Mutations in a minibinder against ribosome hibernation promoting factor

The target is ribosome hibernation promoting factor from Bacillota, possibly a single domain of it.

Target sequence: MRYNFIGKNMEVWEKTKEKIESKMARIEKFFPEETVVTVTLSSEKLGTNIEVTIPYHKRMIRAEVRDTDLTAALDQAVDILENQVVRYKKRLRTKVRQSAEAYRAEYESLHIAEEELDEEPLYKIERIKHFEVKPMDAEEAVMEMELIGHSFFVFRDAETENINVVYKRKNGSYGLIDPE

Starting binder sequence: SLELPFKSGKEDFAFEDRSRAAIKNDERPPELLAQMRDYFTAIYEYVYREQGKTMRMSVEEVIADAYQ

Every structure and outcome below comes from computational prediction, and none has been measured experimentally.

1. Phe13Val/Gln51Met lowers predicted affinity relative to the starting design, which remains the running best. Neither side chain at binder position 13 makes a steady contact. Gln51 hydrogen-bonds to the backbone of target Glu161 and Ile163, whereas methionine can only pack there. The pose shifts, and the salt bridge from binder Arg20 to target Glu146 breaks. The missing polar contacts may explain the loss, although neither mutation is isolated.

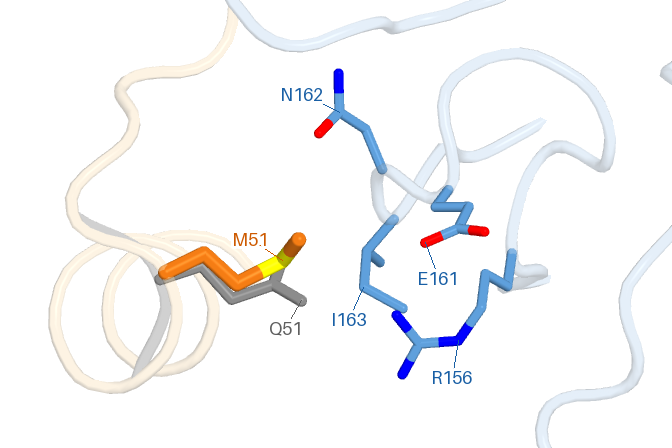
Gln51Met beside target Arg156, Glu161, Asn162 and Ile163, with the old side chain gray, the new one orange and target residues blue. Throughout, dashed lines are the polar contacts of just the one model drawn; some don't hold up in repeat predictions, and the text doesn't count them.

2. Lys53Leu/Ala66Pro gives a large predicted loss and is discarded. The variant has no reliably placed complex, so its contacts cannot be read. In the running best, binder Lys53 hydrogen-bonds to target Asn162, while Ala66 packs against target Tyr167 and shares a backbone hydrogen bond with Lys170. Proline lacks an amide hydrogen and could distort this end of the binder's third helix.

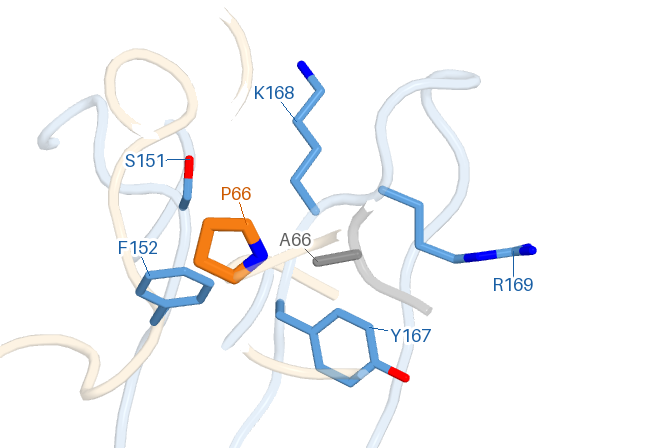
Ala66Pro near target Phe152, Tyr167, Lys168 and Arg169.

3. Asp12Asn is predicted to strengthen binding and becomes the running best. Asp12 has no steady contact, and Asn12 only grazes target Phe131. The pose shifts, however, and binder Glu16 gains hydrogen bonds with target Ser151 and the backbone of Phe152. Removing a charge beside an aromatic ring may let the binder's first helix settle more favorably.

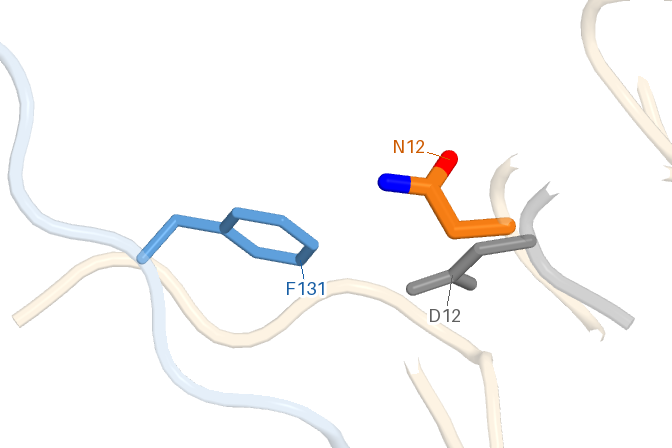
Asp12Asn beside target Phe131.

4. With Arg20Ala, the modelled interface deteriorates sharply, and arginine is retained. Binder Arg20 forms a salt bridge with target Glu146 and hydrogen-bonds to the backbone of Gly149 and His150; alanine can do neither. The pose shifts, and binder Ser19 and Ile23 leave target Phe152. Arg20 therefore appears to anchor the first helix, despite lying near the target's positively charged Lys168.

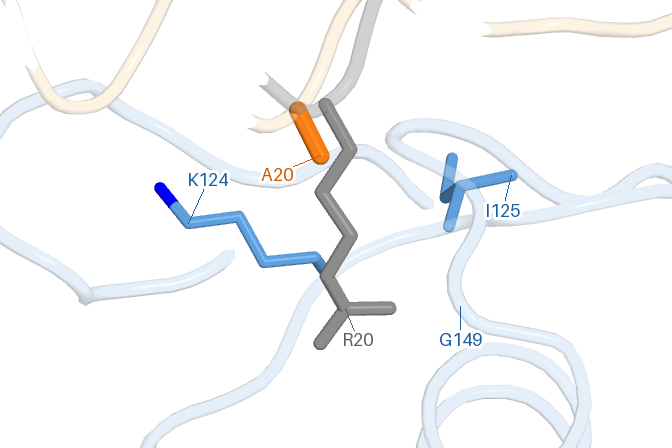
Arg20Ala with target Lys124, Ile125 and Gly149.

5. Ser8Asp/Glu16Asp produces a predicted loss and is not kept. Binder position 8 has no steady contact in either form. Glu16 packs against target His150 and hydrogen-bonds with Ser151 and Phe152, but the shorter aspartate merely brushes His150. In the shifted pose, binder Asn12 reaches target Phe153 and Val154, while Ser19 and Ile23 lose their hold on Phe152. Insufficient reach at position 16 is a plausible cause.

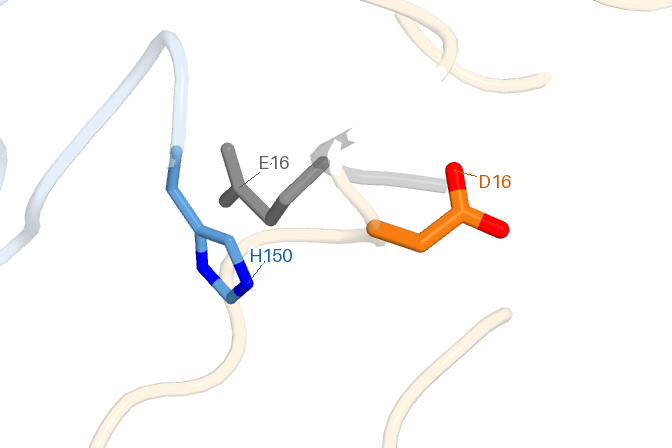
Glu16Asp beside target His150.

6. Predicted affinity is higher for Asn12Tyr/Glu16Met, which becomes the running best with both mutations. Where asparagine made only glancing contact, binder Tyr12 packs against target Ile128, Phe131 and His150. Met16 gives up the glutamate's hydrogen bonds and lies against His150 and Phe152. Binder Leu4 also gains a backbone hydrogen bond with target Ile128, and Phe13 meets target Tyr107. This largely aromatic surface seems to suit bulky, uncharged side chains, though the credit cannot be divided between the two.

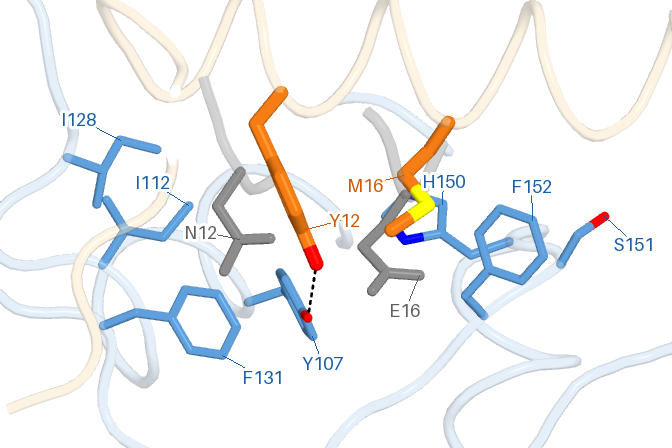
Asn12Tyr/Glu16Met among target Tyr107, Ile128, Phe131, His150 and Phe152.

7. Glu3Asp leaves predicted affinity essentially unchanged, so the running best stands. Binder Glu3 rests against target Arg127 and Lys129. Aspartate loses the Arg127 contact but forms a salt bridge with Lys129 and a hydrogen bond to the backbone of His130. Either acid appears to suit this basic loop.

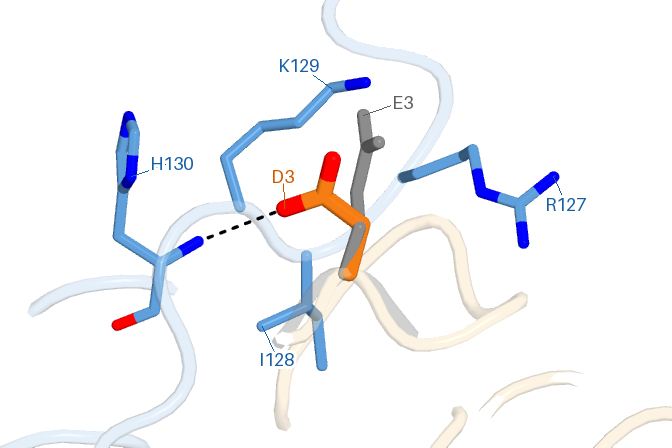
Glu3Asp beside target Arg127, Lys129 and His130.

8. Arg56Lys is neutral in the prediction and is not carried forward. At this binder loop position, lysine preserves both the salt bridge and the backbone hydrogen bond with target Asp178, and still packs against Glu180. A long, positive side chain of either kind seems adequate for the target's acidic C-terminus.

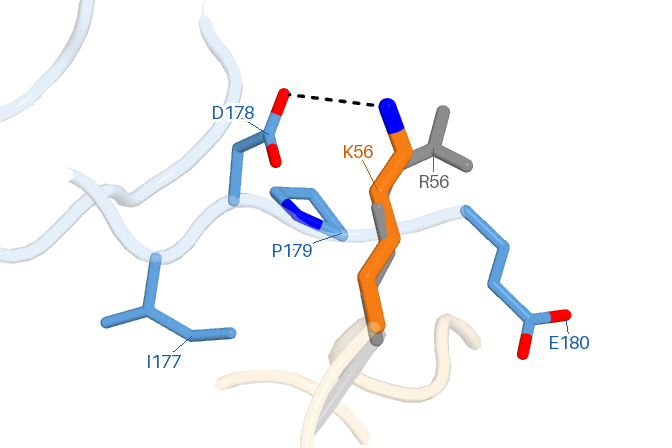
Arg56Lys beside target Asp178, Pro179 and Glu180.

9. Phe13Tyr/Tyr39Gln is predicted to weaken binding and is set aside. Binder Phe13 packs against target Arg104, Tyr107 and His150; tyrosine keeps only His150 and meets Glu108 instead. Gln39 still touches target Phe152, but without an aromatic ring. Binder Tyr12 also loses target His150, and Leu4 its backbone bond to Ile128. Either the added hydroxyl or the missing ring could be responsible.

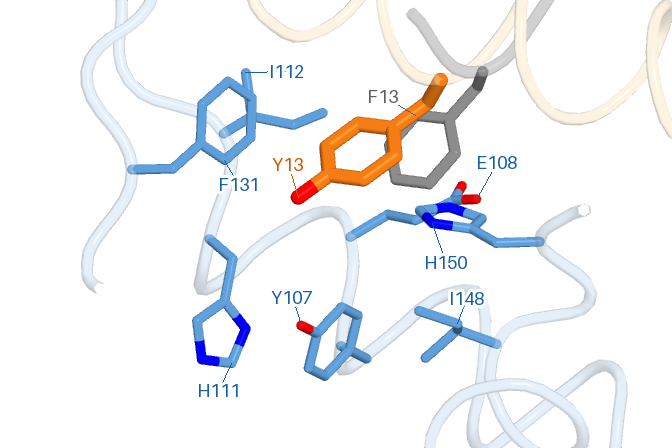
Phe13Tyr near target Tyr107, Glu108 and His150.

10. Lys53Met makes no appreciable difference to predicted affinity, and the running best keeps its lysine. Methionine preserves the packing against target Asn162 and Pro179 but drops the hydrogen bond to Asn162, so that bond and the charge appear dispensable. This points toward Ala66Pro as the cause of the loss in variant 2, although leucine at position 53 is never tested alone.

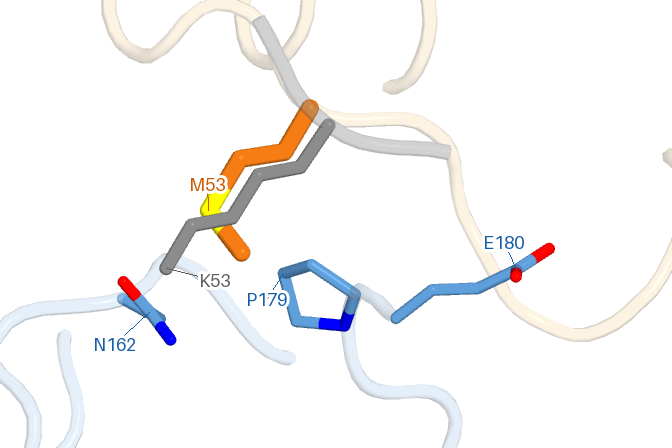
Lys53Met beside target Asn162, Pro179 and Glu180.

11. Tyr46Ile/Val47Phe lowers predicted affinity greatly and is rejected. Both original residues, on the binder's second helix, pack against target Ile163. Ile46 has no steady contact, while Phe47 extends to target Val133 and Val154 as well. Binder Leu2 meanwhile loses its packing against Val133 and Phe131. The new ring may crowd out the binder's N-terminus, so its extra contacts need not be a benefit; the loss of Tyr46 may also contribute.

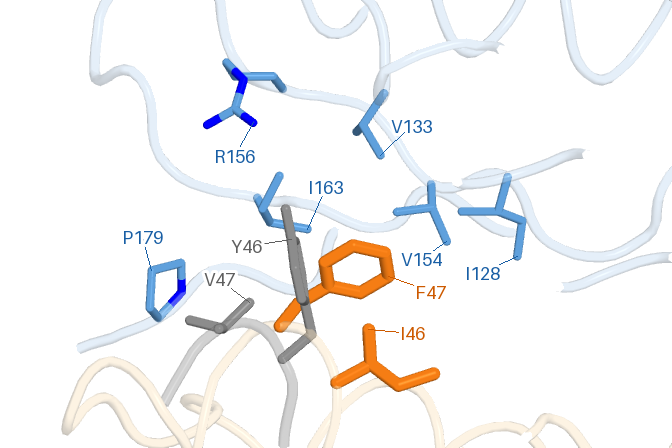
Tyr46Ile/Val47Phe near target Val133, Val154 and Ile163.

12. The modelled interface deteriorates with Tyr12Met/Tyr39His, and both tyrosines stay. Binder Met12 touches only target Phe131, giving up Ile128 and His150, while His39 remains against Phe152. A broad ring probably spans the site at position 12 better than a flexible chain. However, this variant and variant 9 both replace Tyr39, so that position may share the blame.

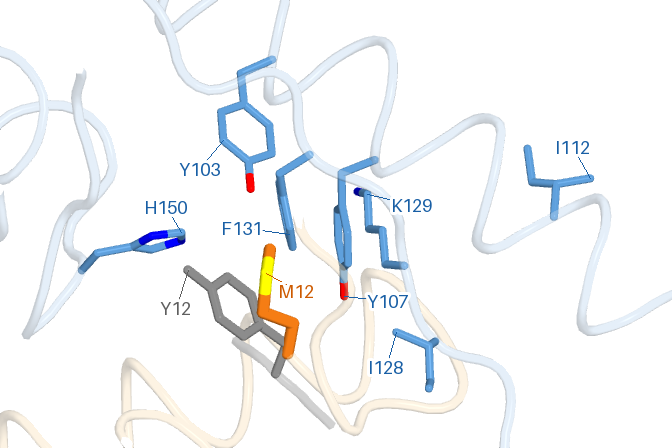
Tyr12Met among target Ile128, Phe131 and His150.

13. Pro5Glu brings a predicted loss, leaving the running best unchanged. Binder Pro5 scarcely touches target Arg127, but glutamate places a negative charge near target Glu126, and the backbone hydrogen bond between binder Leu4 and target Ile128 disappears. Charge repulsion, the loss of proline's rigidity, or both may unsettle the N-terminal segment.

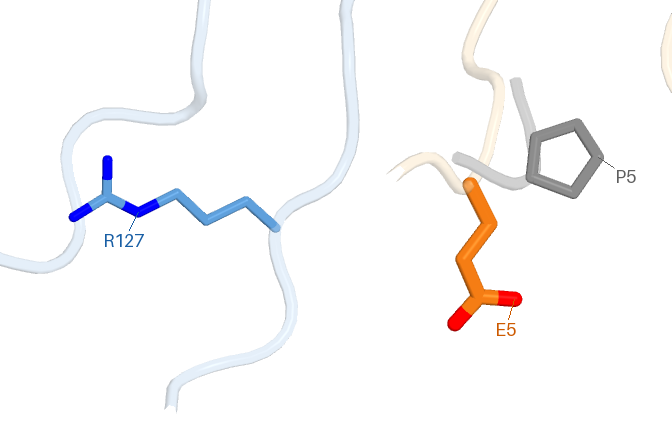
Pro5Glu beside target Arg127.

14. Predicted affinity holds level with Ser8Asn, which is not adopted. The binder trades a marginal contact with target Ile128 for packing against target His111. This loop position seems to accept either small polar residue.

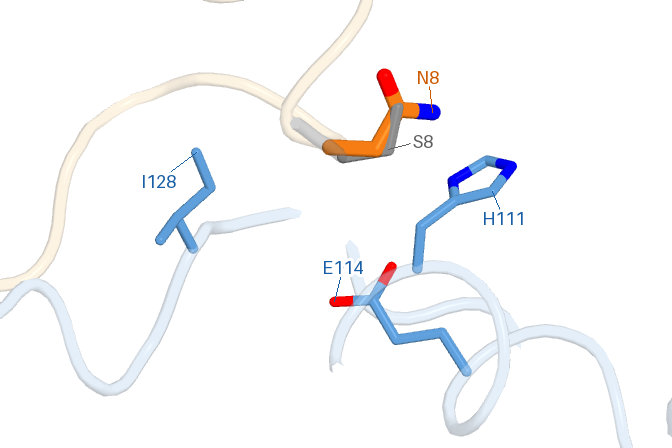
Ser8Asn near target His111, Glu114 and Ile128.

15. Asp17Tyr/Arg56His is predicted to weaken binding severely and is dropped. The prediction settles on no dependable binding arrangement. Binder Asp17 has no steady target contact in the running best, whereas Arg56 pairs with target Asp178. Histidine, shorter and mostly uncharged, would be unlikely to maintain the salt bridge that lysine preserves, but an effect of Tyr17 cannot be excluded.

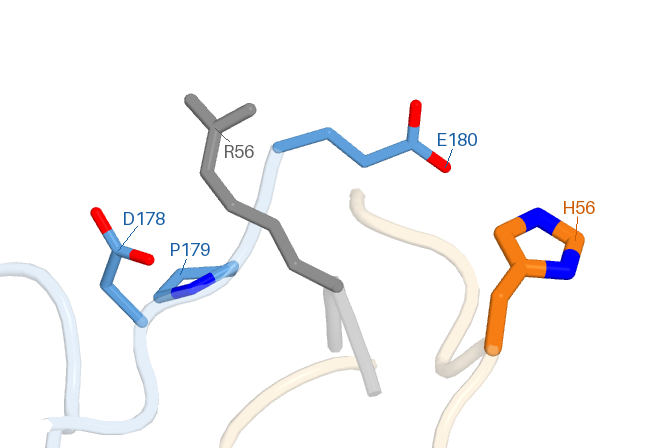
Arg56His beside target Asp178, Pro179 and Glu180.

16. For Leu4Trp/Gln51Glu, predicted affinity is lower, and neither mutation is kept. Binder Trp4 loses leucine's packing against target Phe131 and its backbone bond to Ile128, and Leu2 also detaches from Phe131. Glu51 gains a salt bridge with target Arg156 but forfeits glutamine's hydrogen bonds to the backbone of Glu161 and Ile163. The new ion pair apparently cannot offset these losses.

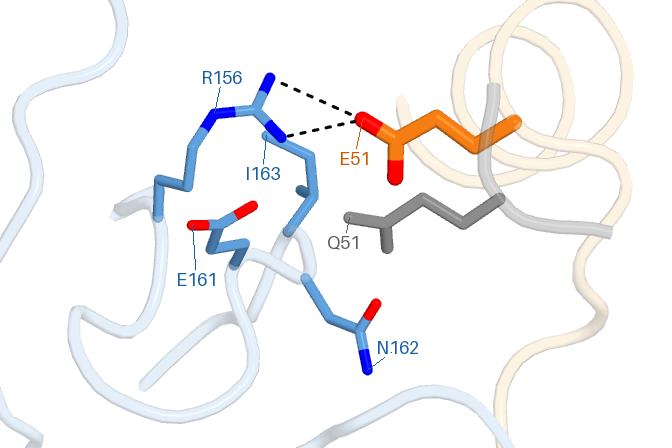
Gln51Glu beside target Arg156, Glu161, Asn162 and Ile163.

17. A large predicted loss follows Ser1Gly/Asp26Trp, so the running best is retained. Binder Ser1 packs against target His130, which glycine hardly touches. Trp26 lies against target Arg169 and Lys170 but cannot reproduce the aspartate's salt bridge to Lys170. Binder Leu4 and Phe6 also lose their backbone bonds to target Ile128. Both a looser N-terminus and the missing charge pair are plausible causes.

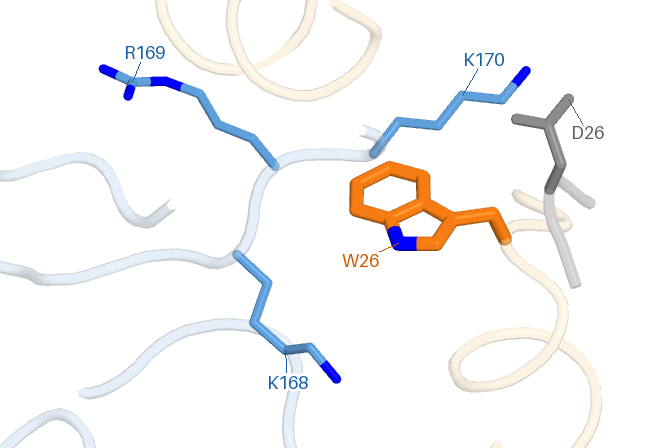
Asp26Trp beside target Lys168, Arg169 and Lys170.

18. Glu3Arg/Tyr67Arg reduces predicted affinity and is not retained. Binder Arg3 leaves target Arg127 and Lys129 for His130, and Leu4, Phe6 and Tyr12 lose their hydrogen bonds or packing with target Ile128. Binder position 67 makes only slight contact with target Lys170 in either form. Since aspartate is tolerated at position 3, reversing the charge beside a basic loop is the likelier, though unisolated, explanation.

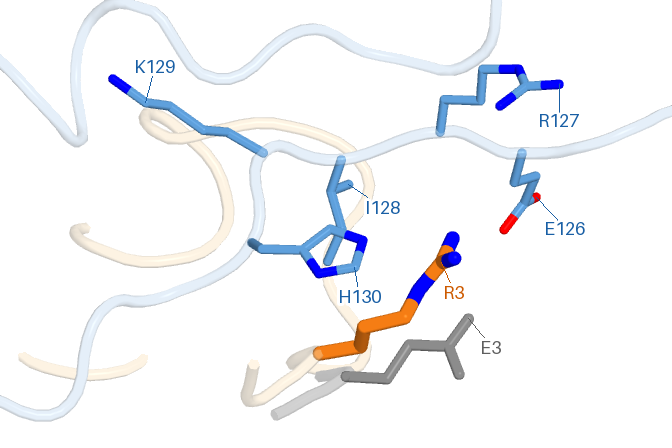
Glu3Arg beside target Arg127, Lys129 and His130.

The best design overall is variant 6, which differs from the start by Asp12Tyr/Glu16Met and is predicted to bind much more strongly, with a confidently modelled interface.

Final binder sequence: SLELPFKSGKEYFAFMDRSRAAIKNDERPPELLAQMRDYFTAIYEYVYREQGKTMRMSVEEVIADAYQ

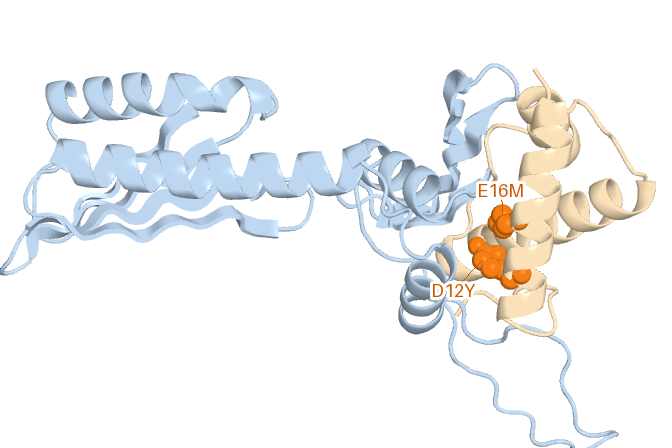
The final complex, with the target pale blue, the binder pale orange and the side chains that differ from the start as orange spheres.

For this target, the predictions favor a binder that covers the patch formed by Ile128, Phe131, His150 and Phe152 with large, uncharged side chains: tyrosine at binder position 12 and methionine at 16, supported by Phe13 and Tyr39. They also favor an N-terminal segment that pairs its backbone with target Ile128 and Phe131, with leucines at positions 2 and 4, an acid at 3 and proline at 5. On the binder's second helix, Phe40, Ile43, Tyr44, Tyr46 and Val47 together cover target Phe152, Val154, Ile163, Val165 and Ile177, though most of these positions remain untested.

Among the polar contacts, the clearest predicted requirement is binder Arg20, which meets target Glu146 and the nearby backbone. The predictions also favor arginine or lysine at 56 opposite target Asp178 and, on the evidence of paired mutations only, Asp26 opposite Lys170 and Gln51 against the backbone of Glu161 and Ile163. Binder positions 8 and 53 show some tolerance. The changes to avoid are truncating Arg20 and placing glutamate at 5 and, less certainly, positive charge at 3, bulky rings at 4 or 47, shortening residue 16 to aspartate, and proline at 66.